# Nanobody design against a winged helix-turn-helix regulator

Target, a winged helix-turn-helix transcriptional regulator from Actinomycetes: MTNVASEKVFEETAESCGLIRDVLALIGEKWSVIVLDQLRDGPLRFNELRRAAAPVTQRMLSGSLRGLERDGLITRTVYPTVPPKVEYELTEAGRALNSLVYGVAGWADRYLPTVTASRTSYQETR

Starting binder, a 114-residue nanobody: QVQLQESGGGLVQAGGSLRLSCAASGSVHKNDLMGWYRQAPGKQREFVAISTVFGTDYAGSVKGRFTISRDNAKNTVYLQMNSLEPEDTAVYYCNVRKLFTSYWGQGTQVTVSA

Predicted starting complex, target first:
Amino acid sequence: MTNVASEKVFEETAESCGLIRDVLALIGEKWSVIVLDQLRDGPLRFNELRRAAAPVTQRMLSGSLRGLERDGLITRTVYPTVPPKVEYELTEAGRALNSLVYGVAGWADRYLPTVTASRTSYQETR
Amino acid sequence: QVQLQESGGGLVQAGGSLRLSCAASGSVHKNDLMGWYRQAPGKQREFVAISTVFGTDYAGSVKGRFTISRDNAKNTVYLQMNSLEPEDTAVYYCNVRKLFTSYWGQGTQVTVSA
């Protein structure tokens, strides 16, 4: 163990770097980002999420929820009522990611004129 | 869903100061972005300042002279404008930004005389 301590730290750093690619892919998924945002004020049930995120389809919403749960960004809780009640809630990591996505929105607002001007110039010179 | 009211604009001599306020009503979350933009006659609306959960950012032309601050309990954002120059003359607009939707105030006129 002692002679591999630096390799373990290096491996953990590489795993964190790999996660950045997964995070970037996630914030590019419209419905996953919308679901995180809808949950910021507390837990919701599936049909509440579907109505709040309209016009999302049931298939798209289910896919986003599974991905978010797999990644530990939401929890799914089944209450033993009749009929069973299922709720979704942000984890600490999910709340932190929602905040980060608002940072991206801030960047977009700050630099929209720059991006627009650059796109126009690129078309005109080609 | 969000209504915005700017105040604090007016006429001031170059080198002077003004403080703008913008009160938001409706559904505003602490993570929503709040900011200031301005539009001078014959020009496009331009970014001035923004407040996010990660901090603040400014257009280069106002950095060091303007300070944005935010009171989440009152859903109010402020713009302290110091060392004003005639080039700062514009209508100043408040903005609240959610992920895919923006809300704008009607604006407040700031005029800086030489």
């Amino acid at each position: 163990m002692t002679n591999v301590a630096s390799e373990k730290v290096f491996e953990e750093t590489a795993e964190s770097c790999g996660l950045i690619r997964d995070v970037l892919a996630l914030i590019g998924e419209k419905w996953s980002v919308i679901v995180l945002d809808q949950l910021r004020d507390g837990p919701l049930r599936f049909n509440e999420l579907r109505r709040a995120a309209a016009p999302v389809t049931q298939r798209m919403l289910s896919g986003s929820l599974r991905g978010l749960e797999r990644d530990g960004l939401i929890t799914r809780t089944v209450y033993p009522t009749v009929p069973p009640k299922v709720e979704y809630e942000l984890t600490e990591a999910g709340r932190a990611l929602n905040s980060l996505v608002y940072g991206v929105a801030g960047w977009a607002d700050r630099y929209l004129p720059t991006v627009t001007a650059s796109r126009t110039s690129y078309q005109e010179t080609r | 869903q969000v209504q915005l009211q700017e105040s604090g604009g007016g006429l001031v001599q170059a080198g002077g100061s003004l403080r703008l306020s913008c009160a938001a009503s409706g559904s505003v979350h602490k993570n929503d972005l709040m900011g200031w933009y301005r539009q001078a006659p014959g020009k496009q609306r331009e970014f001035v300042a923004i407040s996010t959960v990660f901090g603040t950012d400014y257009a280069g032309s106002v950095k060091g002279r303007f300070t944005i601050s935010r009171d989440n309990a009152k859903n109010t954002v402020y713009l302290q404008m110091n060392s004003l120059e005639p080039e700062d003359t514009a209508v100043y607009y408040c903005n609240v930004r959610k992920l895919f939707t923006s809300y704008w105030g009607q604006g407040t006129q700031v005029t800086v005389s030489a």

The site is mostly helical and spans two stretches of the target, V33 to D41 and N98 to R110. At the start, the binder's CDR1 meets target R40 and the surface around Y102, CDR2 lies over target S99, L100 and G103, and CDR3 reaches target I34, D37, V101, Y102 and D109. Binder framework residue F47 rests on target R110.

All structures here are computed, so every binding effect is a prediction rather than a measurement. Each round mutates the reference, meaning the best design so far. Residues belong to the binder unless marked as the target's.

Round 1. The mutations are L33N in CDR1 and D57T in CDR2. L33 rests against target Y102 and A105, while D57 grazes target R110. Taken as a pair, they appear to favor predicted binding, and the variant becomes the reference. N33 hydrogen-bonds to the backbone of target Y102, and target R110 gains packing from T57 and a backbone hydrogen bond from Y58. These gains probably outweigh the lost bond between N31 and target N98.

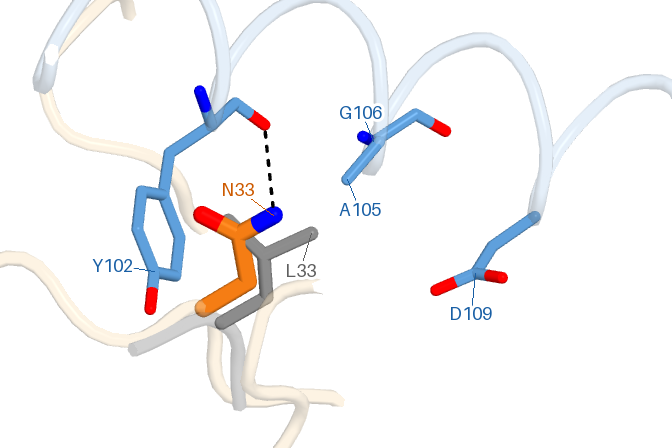
L33N with the old side chain in gray, the new one in orange, and target Y102, A105, G106 and D109 in blue. In every panel, a dashed line is a polar contact in that particular model; some don't hold up in repeat predictions, and the text doesn't count them.

Round 2. N33E and T57A replace the amide bonded to the backbone of target Y102 and the threonine lying against target R110. With both in place, the binder is predicted to bind much more loosely. No reliable pose emerges, so the cause is uncertain, though glutamate is longer than asparagine and cannot donate a hydrogen bond as the amide can.

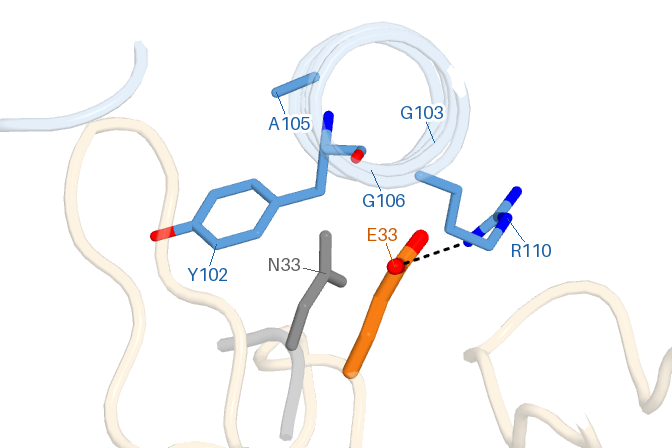
N33E beside target Y102, G103, A105, G106 and R110.

Round 3. T52I alters a CDR2 residue that skims target G106, and F100W enlarges the CDR3 ring on target I34. The pair is expected to make a looser binder than the reference. W100 still meets target I34, I52 only brushes target Y102 and G103, and N33 gains packing on target Y102. These contacts do not explain the decline.

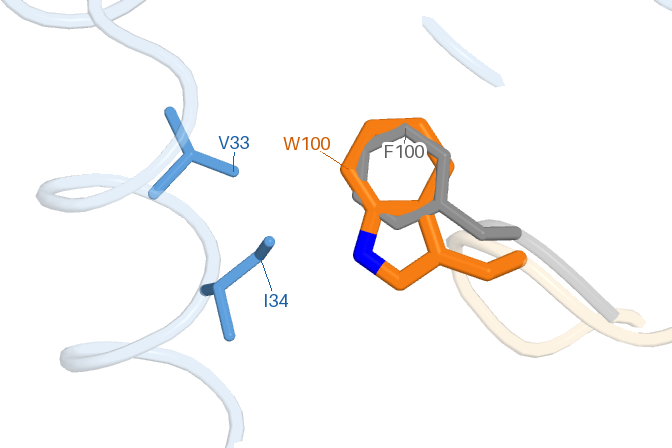
F100W beside target V33 and I34.

Round 4. H29E and N33A both fall in CDR1, where H29 leans on target R40 and N33 bonds to the backbone of target Y102. Benchmarked against the reference, the variant ranks far lower for predicted binding. It cannot be placed with confidence. Alanine has no way to make the side-chain hydrogen bond, and glutamate may be repelled by target D41, so either could contribute.

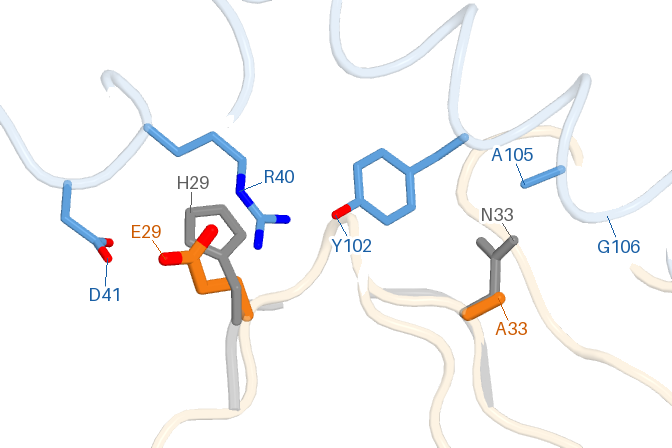
H29E and N33A laid onto the earlier design's pose, with target R40, D41, Y102, A105 and G106.

Round 5. H29V removes the ring on target R40, and N31H replaces a CDR1 amide that hydrogen-bonds to target S99. The computed outcome is a binder much looser than the reference. Its position on the target is unresolved. Possibly valine is too short to stand in for histidine, or a rigid ring fits poorly at position 31.

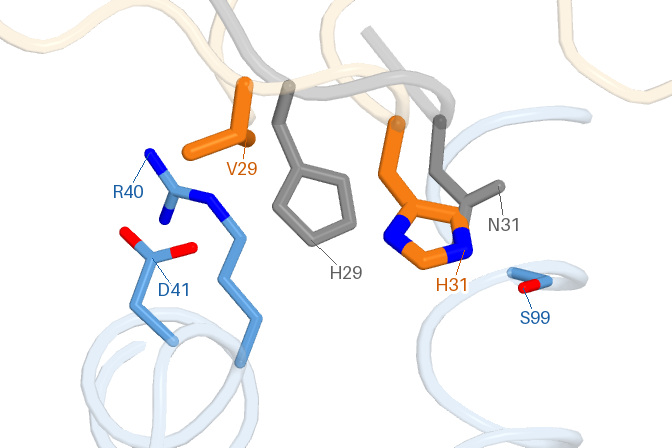
N31H and H29V with target R40, D41 and S99.

Round 6. F54Y and F100Y each add a hydroxyl to a ring. F54 in CDR2 covers target S99, L100 and G103, and F100 sits on target I34. The predicted interaction suffers badly. Y54 keeps target S99 and L100 but loses G103, Y100 stays on target I34, and V53 picks up target S99. One or both hydroxyls may be giving up water without finding a bonding partner.

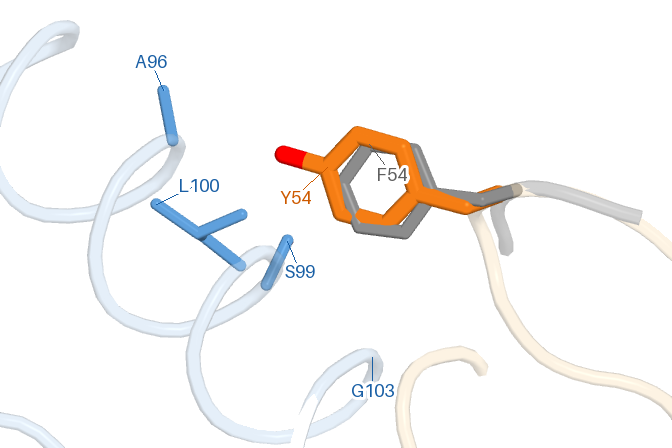
F54Y beside target A96, S99, L100 and G103.

Round 7. F54L and Y58D replace two CDR2 aromatics. F54 lies over target S99, L100 and G103, and Y58 bonds through its backbone to target R110. Taken together, they appear to favor binding in the model, and both enter the reference. L54 contacts target L100 and G103, V53 takes up target S99, and N33 adds packing on target Y102. D58 keeps the backbone bond. Leucine may fit the helix surface more easily, and aspartate may complement the nearby arginine, but their effects cannot be separated.

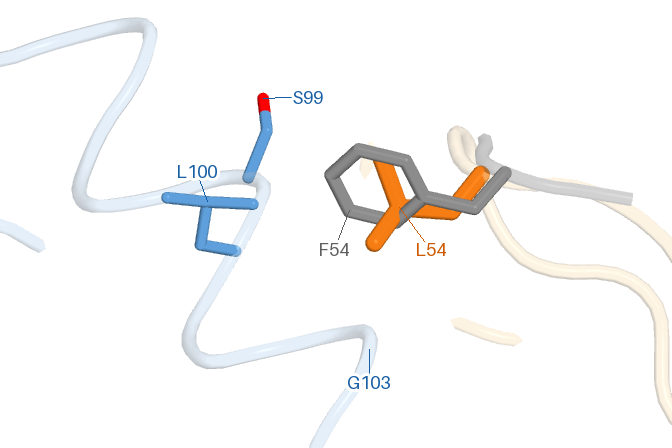
F54L beside target S99, L100 and G103.

Round 8. T57D restores the starting aspartate where threonine touches target R110, and S102R changes a CDR3 serine with no steady contact. With these mutations, the binder is predicted to bind about as before, so neither is kept. D57 also lies against target R110, while R102 grazes target D109 and R97 stops packing there. Small gains and losses may cancel.

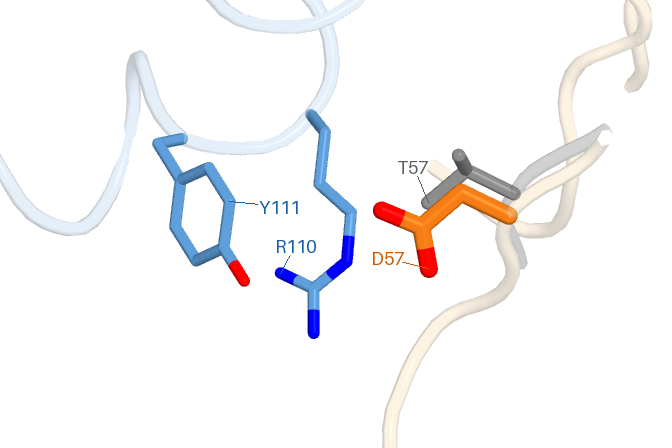
T57D beside target R110 and Y111.

Round 9. K30S changes a CDR1 lysine with no lasting contact, and K98R changes a CDR3 lysine close to the positive charge of target R40. Relative to the reference, the pair is predicted to make a looser binder. S30 remains unengaged, and R98 keeps the same pairing of like charges. The contacts offer no clear reason for the loss.

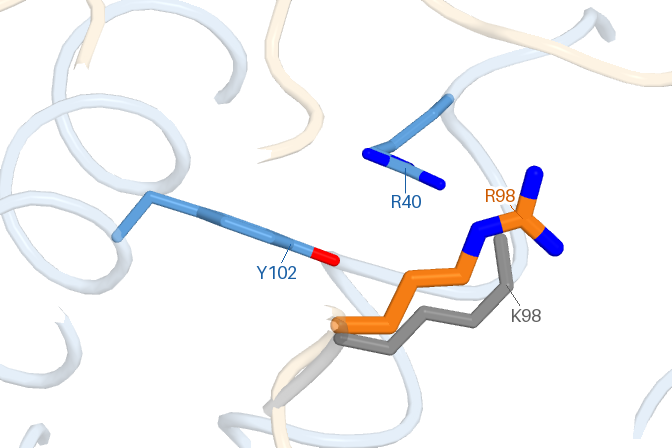
K98R beside target R40 and Y102.

Round 10. The mutations are H29N and L99D. In the current reference, H29 both rests on target R40 and hydrogen-bonds to target D41, while L99 in CDR3 nestles among target D37, V101 and Y102. Against the reference, the variant ranks far lower for computed binding. There is no dependable pose, but burying an acid in a largely nonpolar spot beside target D37 is a plausible cost.

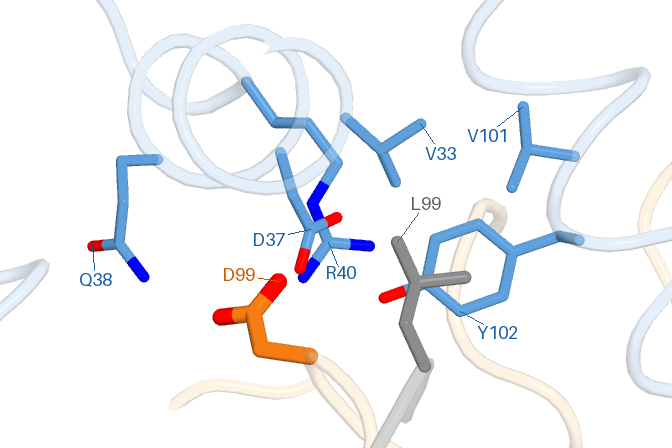
L99D laid onto the earlier design's pose, with target V33, D37, V101 and Y102 among its neighbors.

Round 11. H29S shortens the residue spanning target R40 and D41, and D58Y restores tyrosine where the backbone bonds to target R110. The modeled outcome is a binder likely looser than the reference. Y58 keeps that bond, but S29 hardly reaches target R40, and D32 loses its salt bridge to the same arginine. Histidine may help hold the arginine in place, although the lost charge at position 58 could also matter.

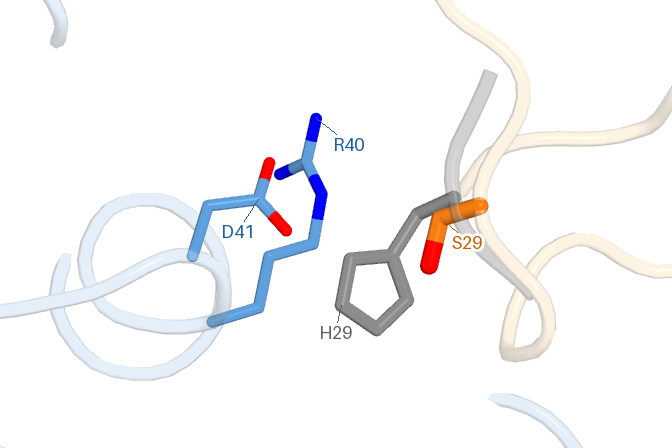
H29S beside target R40 and D41.

Round 12. H29F and N33L make two polar residues nonpolar. H29 engages target R40 and D41, and N33 both touches target Y102 and bonds to its backbone. The modeled interaction suffers greatly. F29 lies against target R40 and D41, L33 against target Y102 and A105, and N31 gains target Y102. However, both hydrogen bonds go, along with the D32 salt bridge and the contact of F47 with target D109. Packing seems a poor substitute for these polar links.

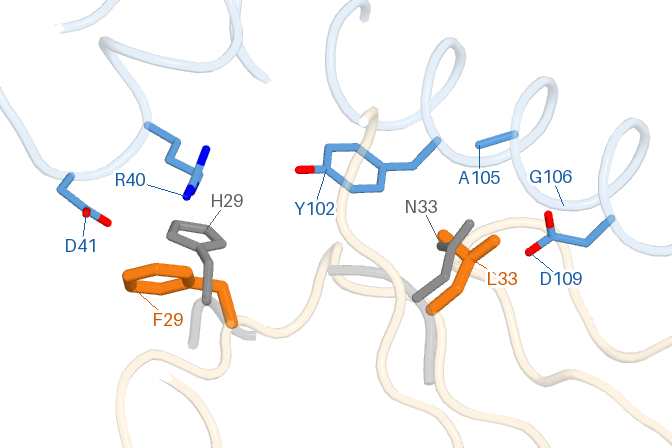
N33L and H29F with target R40, D41, Y102, A105, G106 and D109.

Round 13. D32R reverses the charge of a CDR1 residue that pairs with target R40 and hydrogen-bonds to target Y102. L99Y enlarges the leucine among target D37, V101 and Y102. Taken together, they appear to strongly disfavor predicted binding. No trustworthy pose results. Arginine would probably repel target R40, and tyrosine may be too bulky for the leucine's space.

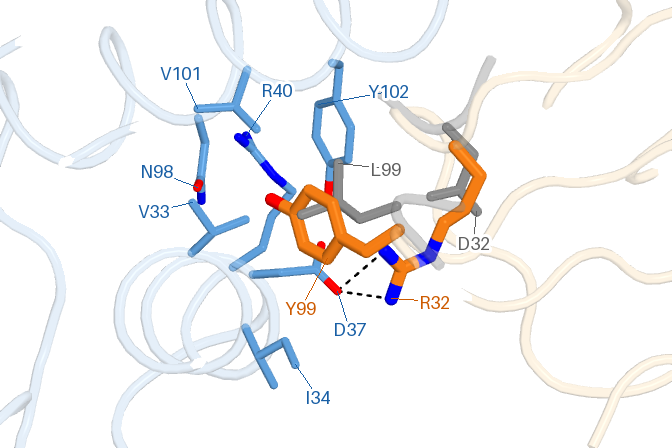
L99Y and D32R with target residues including D37, R40, V101 and Y102.

Round 14. I50T and L99Q put polar groups where I50 in CDR2 contacts target D109 and L99 contacts target D37, V101 and Y102. Once they are made, the binder is expected to bind far more loosely. T50 leaves target D109 and only skims G106. Q99 keeps the leucine's neighbors and adds a hydrogen bond to the backbone of target V33. That bond may not repay the cost of burying an amide, and the lost isoleucine packing may hurt too.

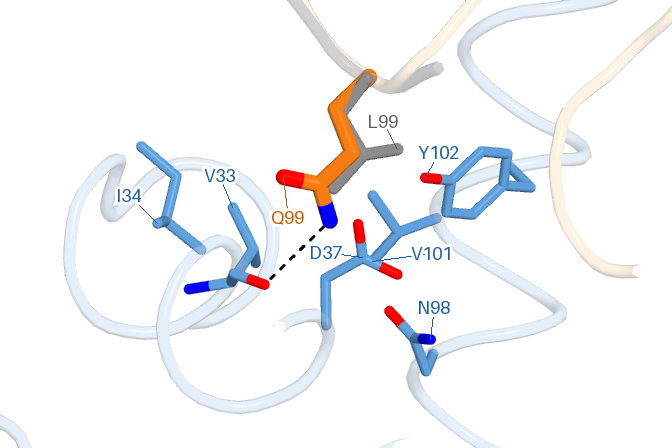
L99Q beside target V33, I34, D37, N98, V101 and Y102.

Round 15. H29E replaces the histidine on target R40 and D41, and N31Q lengthens a residue now only lightly touching target R40, N98, S99 and Y102. The pair is predicted to make a much looser binder than the reference. Q31 settles against target R40 and Y102, but E29 brings a negative charge close to target D41, and the D32 salt bridge disappears. Repulsion and the lost bridge probably outweigh the added packing.

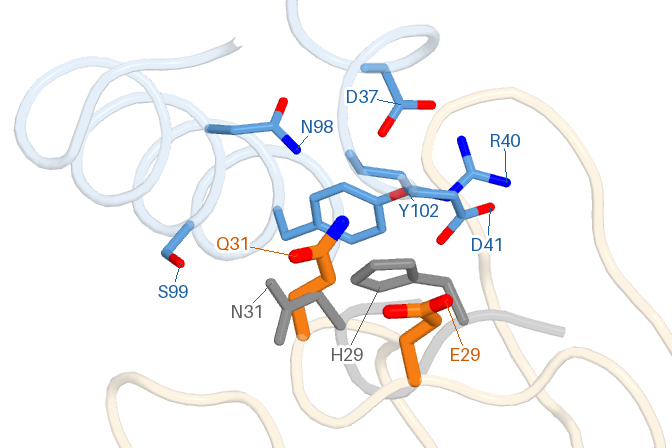
N31Q and H29E with target D37, R40, D41, N98, S99 and Y102.

Round 16. H29Q and N31M change the same two residues, the histidine on target R40 and D41 and the lightly engaged asparagine. Benchmarked against the reference, the variant ranks much lower for predicted binding. Q29 keeps the bond to target D41, M31 spreads over target R40, N98, S99 and Y102, and L99 gains a backbone bond to target Y102. Yet target R40 loses both the histidine packing and the D32 salt bridge, which suggests that a hydrogen bond alone is not enough at position 29.

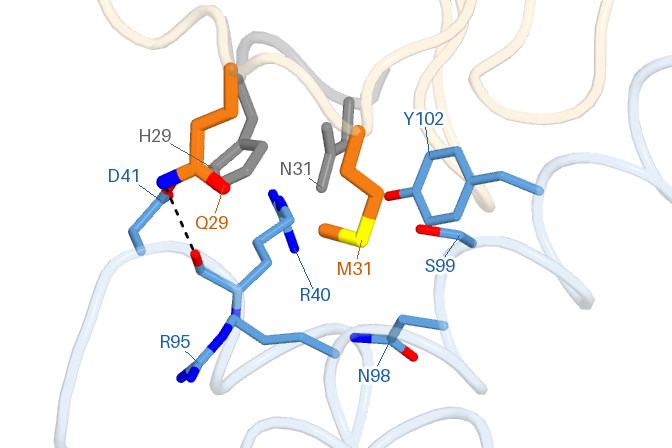
N31M and H29Q with target R40, D41, R95, N98, S99 and Y102.

Round 17. D32T removes the acid linked to target R40 and Y102, and L99P replaces the leucine on target D37, V101 and Y102. The computed outcome is a far looser binder. The pose shifts, with T32 just brushing target Y102 and P99 losing target D37. H29 and N31 gain contacts with target Y102 as N33 loses its own, and F47 leaves target D109. The missing salt bridge or proline's constraint on the loop could drive this rearrangement.

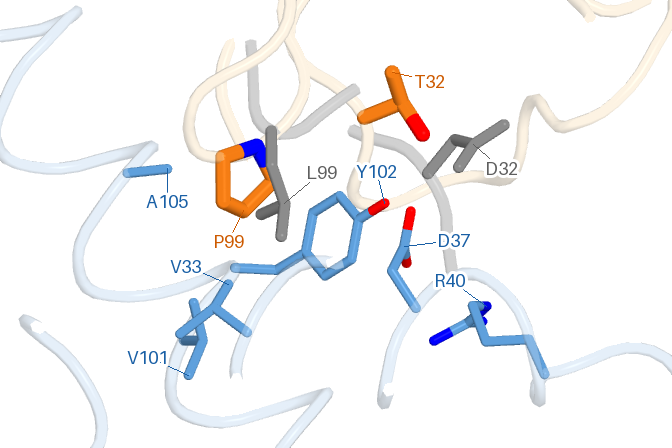
L99P and D32T with target V33, D37, R40, V101, Y102 and A105.

Round 18. H29S and N33L replace the side chains bonded to target D41 and to the backbone of target Y102. The predicted interaction suffers severely. S29 only grazes target R40 and D41, L33 rests on target Y102 and A105, and N31 gains target Y102. The D32 salt bridge goes, as does the contact of L54 with target G103. The drop exceeds that of round 11, which is consistent with a role for the N33 bond, though the partner mutations differ.

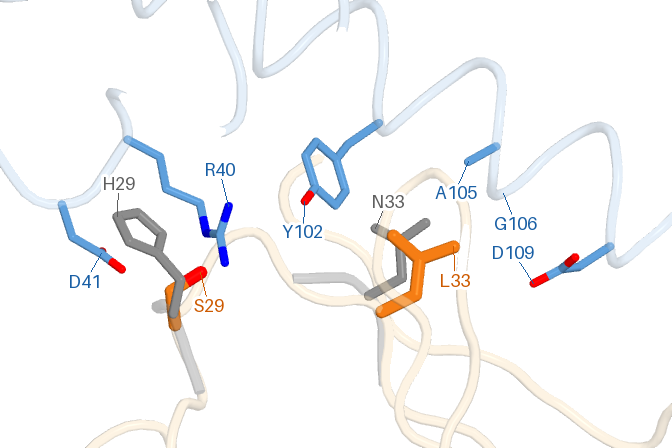
N33L and H29S with target R40, D41, Y102, A105, G106 and D109.

Round 19. N31L replaces the asparagine that skims target R40, N98, S99 and Y102, and S102R replaces the unengaged CDR3 serine. Taken as a pair, they appear to favor predicted binding, and both are kept. L31 fits against target R40, N98 and Y102, R102 brushes target D109, and L99 gains a backbone bond to target Y102. L54 trades target G103 for S99, and R97 loses its packing on target D109 but keeps the salt bridge. The gain may come from adding contacts while H29 and D32 stay engaged, though neither mutation is tested alone.

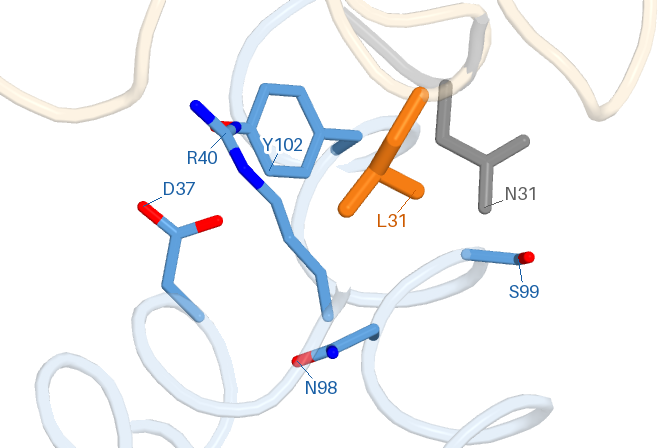
N31L beside target D37, R40, N98, S99 and Y102.

The best design overall is the round 19 variant, which carries N31L, L33N, F54L, D57T, Y58D and S102R. It is predicted to bind far better than the start, and its interface is modeled with confidence.

Final binder: QVQLQESGGGLVQAGGSLRLSCAASGSVHKLDNMGWYRQAPGKQREFVAISTVLGTTDAGSVKGRFTISRDNAKNTVYLQMNSLEPEDTAVYYCNVRKLFTRYWGQGTQVTVSA

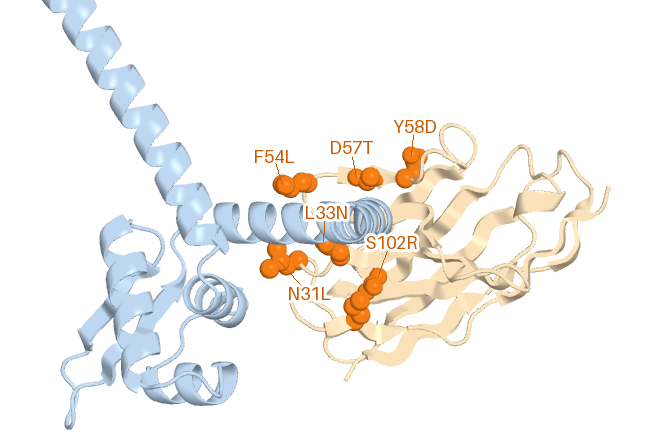
The whole final complex, with the target in pale blue, the binder in pale orange, and side chains that differ from the start as orange spheres.

Against this target, the predictions favor a polar core in CDR1: histidine at 29 spanning target R40 and D41, aspartate at 32 pairing with target R40, and asparagine at 33 bonding to the backbone of target Y102. Around it they favor nonpolar side chains, with leucine at 31 on target R40, N98 and Y102, at 54 on target S99 and L100, and at 99 among target D37, V101 and Y102, plus phenylalanine at 100 on target I34. F47, T57, the backbone of D58 and R97 hold the end of the site at target D109 and R110, where position 57 seems to tolerate aspartate as well.

The predictions disfavor replacing H29 or D32, which costs the salt bridge to target R40 in every such variant with a reliable pose. They also disfavor losing the amide at 33, putting a polar, charged, aromatic or proline residue at 99, and placing tyrosines at 54 and 100 together. Because all mutations come in pairs, these preferences for single positions are inferences. The recurring pattern is that extra contacts do not rescue predicted binding once the polar core is disrupted.